Our target is a protease, with this sequence: MKNIKLIIPALLLLFSACSEATRNTANSKSENGTTQNESDSLVAKIKVNGNVTPGDPLLLRFVVYNNTTATKSFCIWHTPFEPLTSSYLSITNEKGEEAQYKGAMAKRVMPPPASSYAKVNPGDSLVGNADLLKAYDLKKGSSYKVTYTGGNISGLVSTDTVIFIYNELR

We start from this 80-residue minibinder: SIEEVVELLRAFFHGSEDPRVLELLEELIRAVQNGASPEEVERILVAALEQYFGGDDEEDRRNLEQNREVMMRQYREATQ

This is the structural model for those sequences.
Amino acid sequence: MKNIKLIIPALLLLFSACSEATRNTANSKSENGTTQNESDSLVAKIKVNGNVTPGDPLLLRFVVYNNTTATKSFCIWHTPFEPLTSSYLSITNEKGEEAQYKGAMAKRVMPPPASSYAKVNPGDSLVGNADLLKAYDLKKGSSYKVTYTGGNISGLVSTDTVIFIYNELR
Amino acid sequence: SIEEVVELLRAFFHGSEDPRVLELLEELIRAVQNGASPEEVERILVAALEQYFGGDDEEDRRNLEQNREVMMRQYREATQ
Repeated sequence: MKNIKLIIPALLLLFSACSEATRNTANSKSENGTTQNESDSLVAKIKVNGNVTPGDPLLLRFVVYNNTTATKSFCIWHTPFEPLTSSYLSITNEKGEEAQYKGAMAKRVMPPPASSYAKVNPGDSLVGNADLLKAYDLKKGSSYKVTYTGGNISGLVSTDTVIFIYNELR
Repeated sequence: SIEEVVELLRAFFHGSEDPRVLELLEELIRAVQNGASPEEVERILVAALEQYFGGDDEEDRRNLEQNREVMMRQYREATQ
């Protein structure tokens, strides 16, 4: 009865030693003073050219950069790397009114399958495009502010705030 | 285009592990690629969406109706 407890603590110490090595890495948790360099993260940037010819798409251009030294991956769900099947943008007009998402609304079951992940090699970038007119009723002549809100699923962070005027040329 | 409709359908159901959903998806893609009538495509689409959402509640019904409308509009546009 008594001797079993001594064996269990010794086994746990072996696991603690492995955790100790991992903990040393985690001890750089001084995120308060941590340099905000891009060491381990993909960065997403967005652009919109609001000047379109009638019948042409109004594209959101979405670029994922890997400025790190290792291959990284991200989930393509809630990004322009798949057709619009979810609301992953906040689009507001000059009055602050939200444009309503009217596109497809997929039911995503977590966790994402392995086939939903795209890889980005060190120093590389990937470009995705979404046609905003497929899912949003935007008014010609109006100004819009766009931000990316899909990061909880995709794992991508974009701090861009894009402002464009929707102009139909001609 | 038909290719864009197929891409939308694959993306929409991506990650589903329900064998019945996957079977209906393949039937739906075949019908779309073969230029089946809108009535036939819609029948298969509705069956797939009903299996996919599965619920009787109002939110599932609204999602089914919205997704059916979006997808059928894109199919009709692609076949014109």

The site on the target is mostly loop: Trp77, Pro83 to Thr85, and the stretch from Tyr101 to Val109, with Lys134 on a helix. The binder faces it with helices 1, 3 and 4 and the loop after helix 1. Every structure and binding effect we discuss is a computational prediction, not a measurement. We compare each mutant with the parent sequence, meaning the best design so far.

## Mutant N67L

We begin on binder helix 4, where Asn67 rests against the target's Met105 and hydrogen-bonds to its backbone. N67L is predicted to diminish binding sharply. The mutant cannot be placed on the target with confidence. Leucine is about the same size but has no polar side-chain atoms, so the missing hydrogen bond is a likely cause.

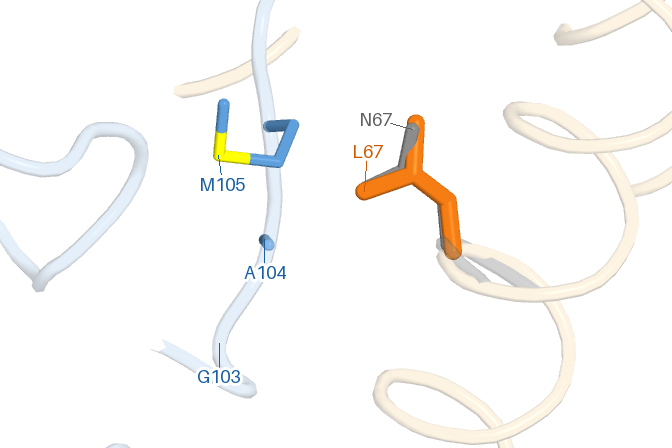
N67L, laid onto the parent's pose, near target Gly103, Ala104 and Met105, with the old side chain gray, the new one orange and target residues blue. Only one of the repeated predictions is pictured each time, with dashes for its possible hydrogen bonds; the text goes by what most predictions agree on, which may be fewer bonds.

## Mutant L8Y

On helix 1, the binder's Leu8 lies against target Pro83. With L8Y, we get a poorer predicted binder. Tyrosine keeps Pro83 and also reaches the target's Thr85 and Ala104, while binder Asp60 gains a salt bridge to target Lys107. These added contacts don't explain the decline, though the ring may fit less comfortably than leucine.

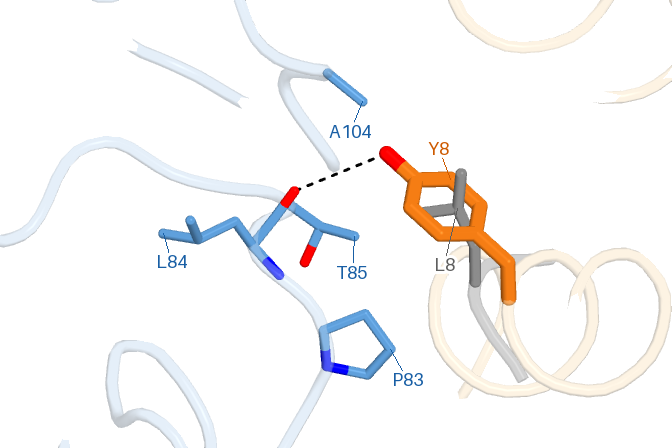
L8Y beside target Pro83, Leu84, Thr85 and Ala104.

## Mutant F12G

One turn along, binder Phe12 spreads across the target's Thr85, Ala104, Met105 and Ala106. The F12G mutant is expected to be a much weaker binder. Glycine only grazes Thr85 and Ala106. Removing the side chain probably costs hydrophobic contact, and glycine's flexibility may also loosen the helix.

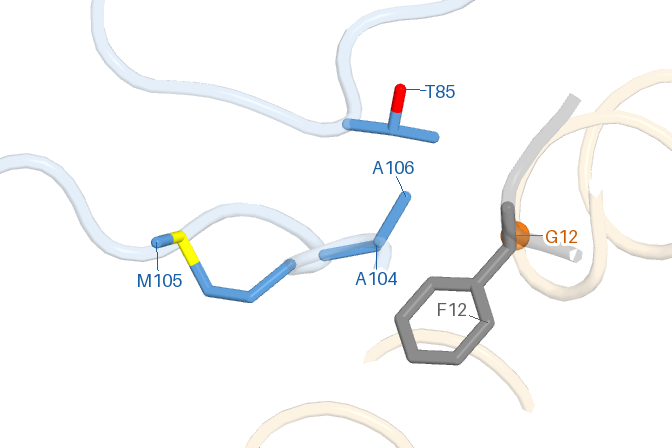
F12G with target Thr85 and Ala104 to Ala106.

## Mutant L8M

Back at Leu8, which sits on target Pro83, the mutation is L8M. Predicted binding falls steeply. Methionine finds no lasting contact, the binder shifts, and its Ala11 and His14 lose hydrogen bonds to target Arg108 and Trp77, respectively. Leucine's compact, branched shape may seat this helix better than either a flexible chain or a ring.

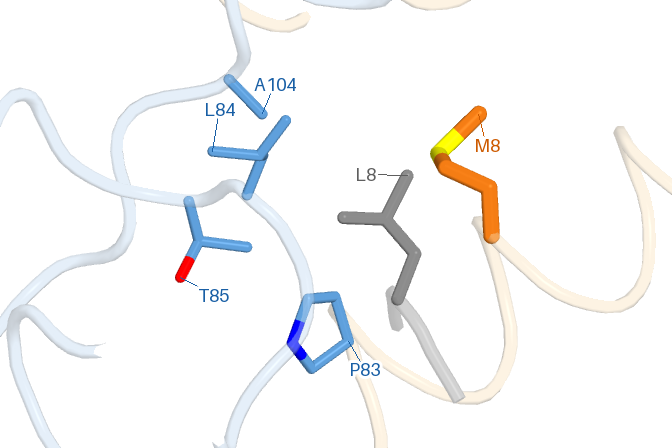
L8M near target Pro83 to Thr85 and Ala104.

## Mutant F12V

F12V replaces the binder ring that covers target Thr85 and Ala104 to Ala106. This mutation is predicted to boost binding, and the mutant becomes the parent sequence.

Valine itself touches the target only lightly, but the interface rearranges around it. Binder Tyr52 gains a backbone hydrogen bond to target Lys107, and binder Asn63 and Gln66 settle against target Met105 and Lys102. Meanwhile, the binder's Ala11 and His14 give up their hydrogen bonds to the target. A smaller side chain may let the target loop nestle closer, while still supplying the hydrophobic bulk that glycine lacks.

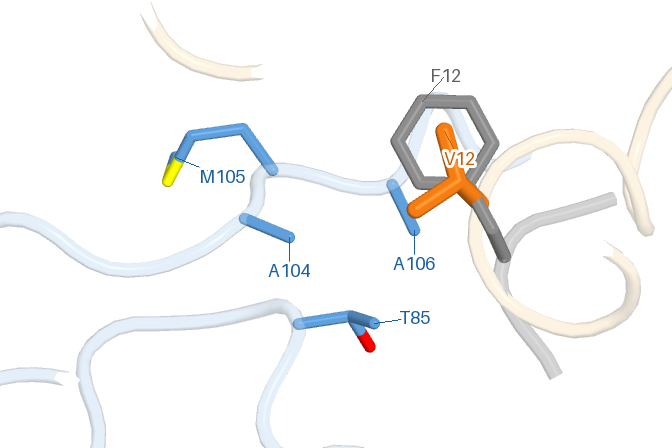
F12V facing target Thr85 and Ala104 to Ala106.

## Mutant F53W

On helix 3, binder Phe53 leans on target Lys107. F53W is expected to make a weaker binder. Tryptophan keeps that contact and adds target Ala106, so the contacts give no clear reason. Perhaps the larger ring crowds the loop.

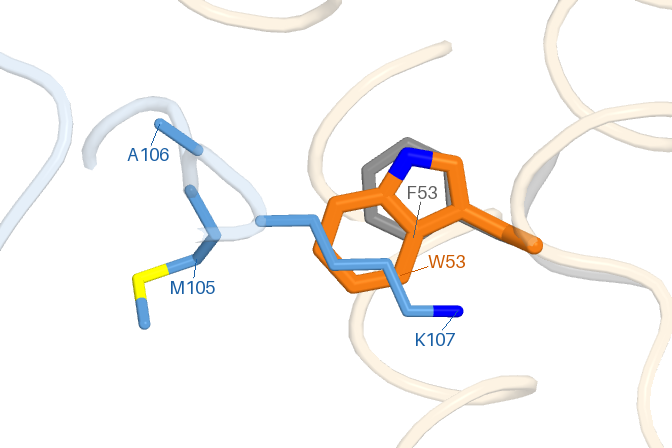
F53W alongside target Met105, Ala106 and Lys107.

## Mutant Q66E, V70I

Binder Gln66 touches target Lys102 and hydrogen-bonds to the backbone of Gly103, which binder Val70 also contacts. Together, Q66E and V70I give a far poorer predicted binder. Isoleucine stays on Gly103, but glutamate makes no stable contact, despite the nearby lysine. Glutamate cannot donate a hydrogen bond as glutamine can, which may matter, although we cannot separate the two mutations.

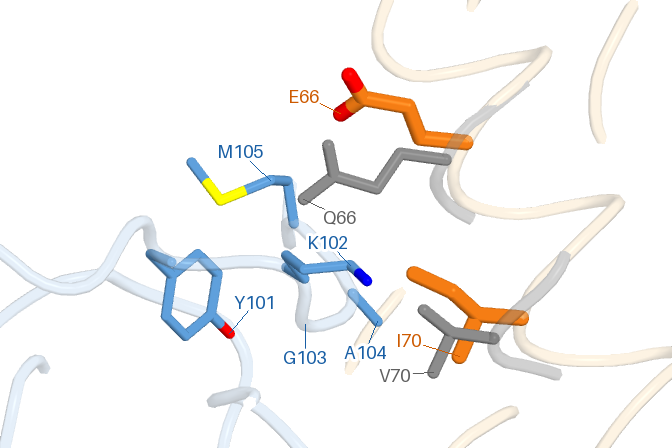
Q66E and V70I along target Tyr101 to Met105.

## Mutant Q66R, N67T

Q66R and N67T replace the binder amides that hydrogen-bond to the backbone of target Gly103 and Met105. The pair is predicted to diminish binding. Threonine keeps the bond to Met105, while arginine lies against Lys102 and Gly103 without one. The binder moves, and its Tyr52 loses the backbone bond to target Lys107. Either mutation could be disturbing the alignment with this loop.

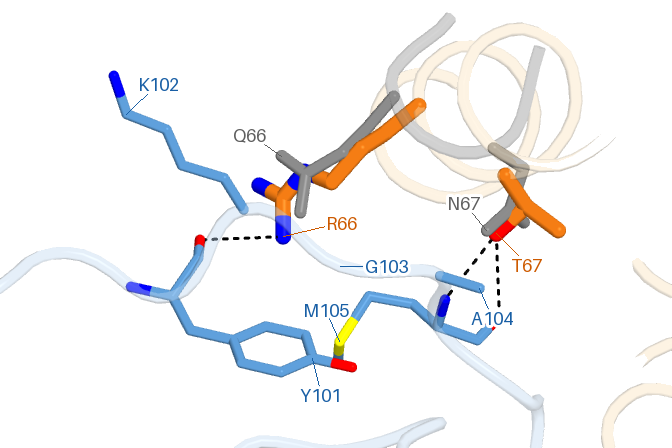
Q66R and N67T beside target Tyr101 to Met105.

## Mutant H14D, L64A

In the parent sequence, the binder's loop residue His14 rests on target Pro113, and its Leu64 on helix 4 has no regular target contact. The mutant carrying H14D and L64A is a better predicted binder, so both mutations go forward.

Asp14 forms a salt bridge with target Arg108, and binder Asp60 now lies against target Lys107. Ala64 stays off the target. An acid suits this positively charged stretch and is the plausible explanation, but L64A could contribute indirectly.

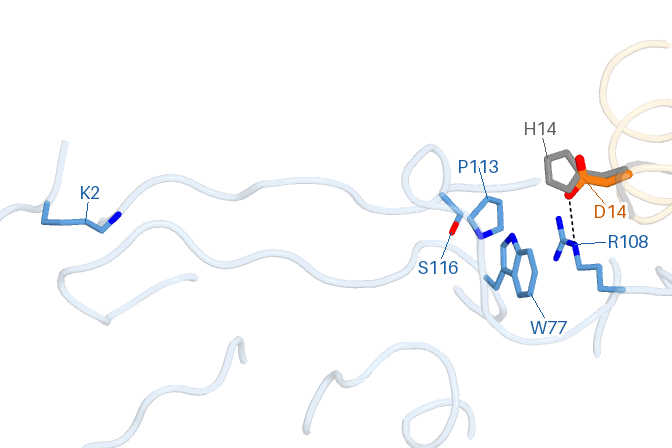
H14D with target Lys2, Trp77, Arg108, Pro113 and Ser116.

## Mutant A11Q, G15E

Binder Ala11 sits against target Pro83, and binder Gly15 brushes target Lys107 to Val109. With A11Q and G15E, we expect a much weaker binder. Glutamine hydrogen-bonds to target Glu82 and touches Pro83 and Thr85, while glutamate makes only glancing contacts. The salt bridge from Asp14 to Arg108 disappears. Added bulk at either position may push the binder's loop out of place.

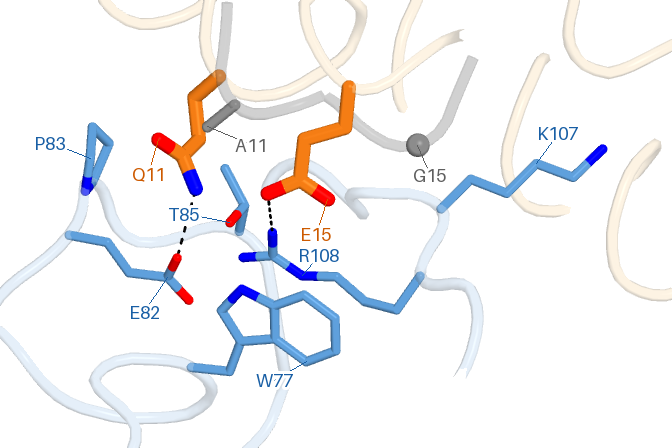
A11Q and G15E among target Trp77, Glu82, Pro83, Thr85, Lys107 and Arg108.

## Mutant R20E

R20E reverses a charge on helix 2, where binder Arg20 has no persistent target contact. Predicted binding is essentially unchanged, and we keep the parent sequence. Glutamate doesn't engage the target either, probably because the position is too distant.

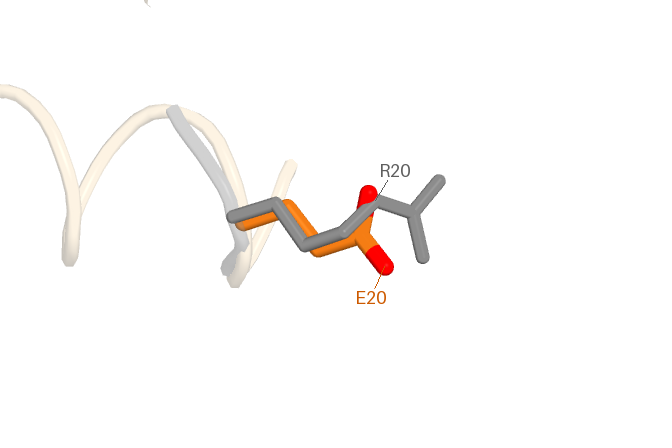
R20E, with no target residue close enough to be drawn.

## Mutant L8G, N63M

Binder Leu8 now touches target Ala104, and binder Asn63 touches target Met105. Combining L8G with N63M yields a poorer predicted binder. Methionine reaches both Met105 and Lys107, but binder Asp60 no longer packs against that lysine, and glycine only skims target Pro83 and Thr85. Losing leucine fits our earlier results at position 8, though either mutation could be responsible.

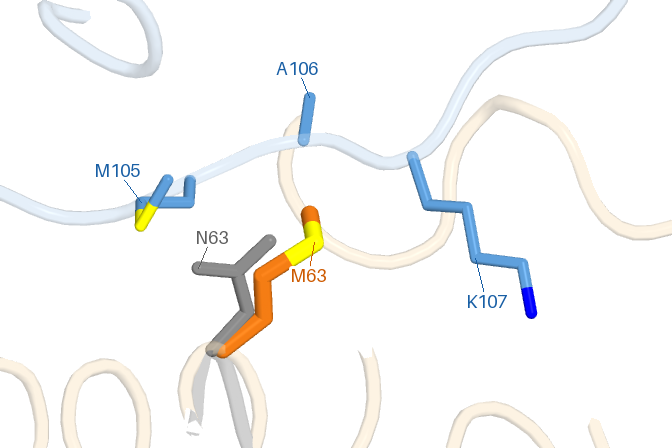
N63M near target Met105 to Lys107, with the old binder laid onto the new pose.

## Mutant D14Y

D14Y removes the binder acid that pairs with target Arg108. This mutant is expected to be a weaker binder. Tyrosine forms no steady contact in its place, which supports the idea that the salt bridge is useful.

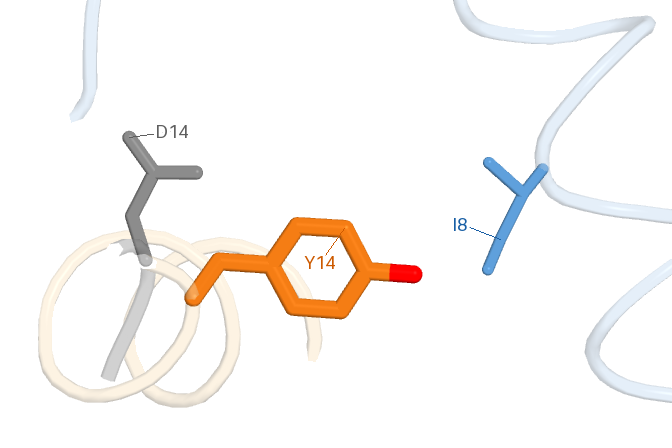
D14Y near target Ile8, with the old binder laid onto the new pose.

## Mutant D14N, N67D

D14N changes the binder's partner for target Arg108, and N67D changes the amide that touches target Met105 and bonds to its backbone. These mutations are predicted to diminish binding greatly. Asn14 loses the salt bridge and merely brushes target Trp77, Arg108 and Ser116. Asp67 keeps both interactions with Met105. The lost ion pair may be to blame, but so may the cost of partly burying a charge at position 67.

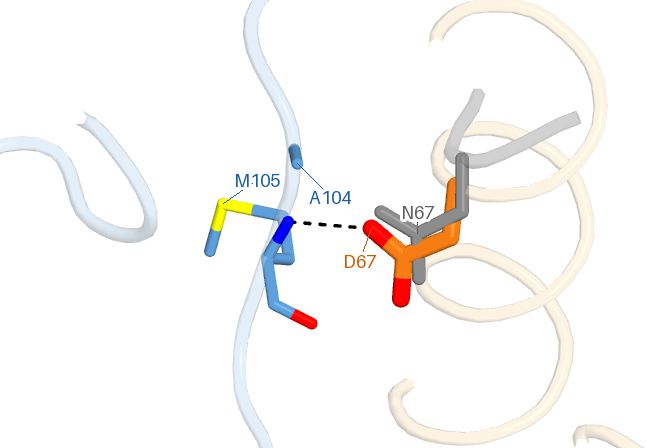
N67D next to target Ala104 and Met105.

## Mutant E4M

Near the start of helix 1, binder Glu4 forms a salt bridge with target Lys134. E4M leaves predicted binding about the same, and the parent sequence stays. Methionine makes no lasting contact, so the bridge seems to add little, perhaps because it is exposed to water.

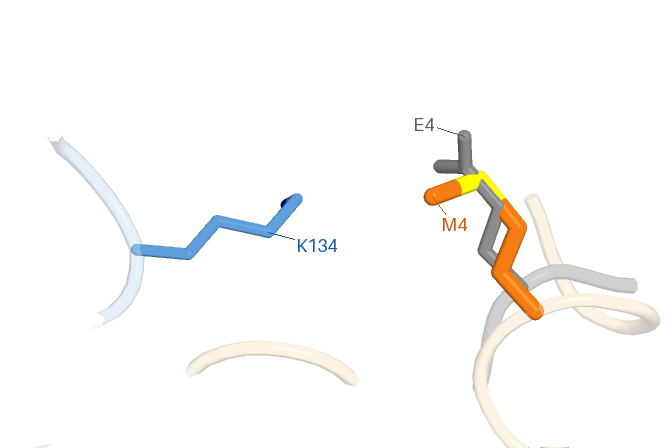
E4M with target Lys134.

## What this target wants

The best design carries F12V, H14D and L64A, and is expected to be a much stronger binder than our starting point. Its sequence is: SIEEVVELLRAVFDGSEDPRVLELLEELIRAVQNGASPEEVERILVAALEQYFGGDDEEDRRNAEQNREVMMRQYREATQ

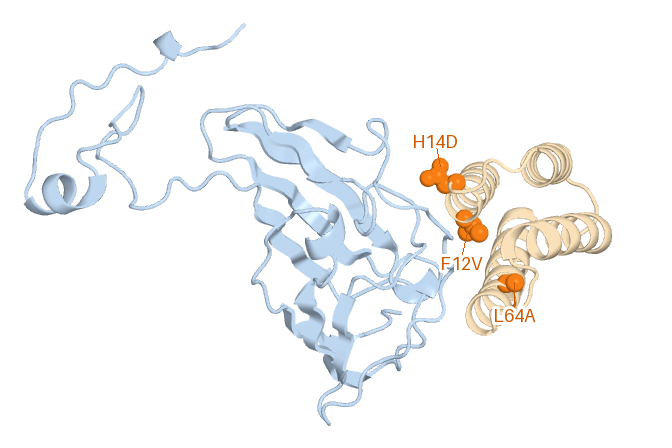
The final complex, with the target pale blue, the binder pale orange and the side chains that differ from the start as orange spheres.

The predictions favor a binder that follows the target loop from Lys102 to Arg108. On the binder's helix 4, they favor the neutral amides Gln66 and Asn67, which hydrogen-bond to that loop's backbone. The binder's Tyr52, Phe53 and Asp60 surround target Lys107, and an acid at position 14 pairs with target Arg108. Helix 1 does best with modest hydrophobic side chains: leucine at 8, valine at 12 and probably alanine at 11. Positions 4 and 20 appear tolerant.

The predictions argue against glycine at binder position 12, leucine at 67, methionine or tyrosine at 8, tyrosine at 14 and tryptophan at 53. Less certainly, they discourage bulk at 11 and 15 and charges at 66 and 67. On this surface, a larger side chain that touches more of the target is often the poorer predicted choice.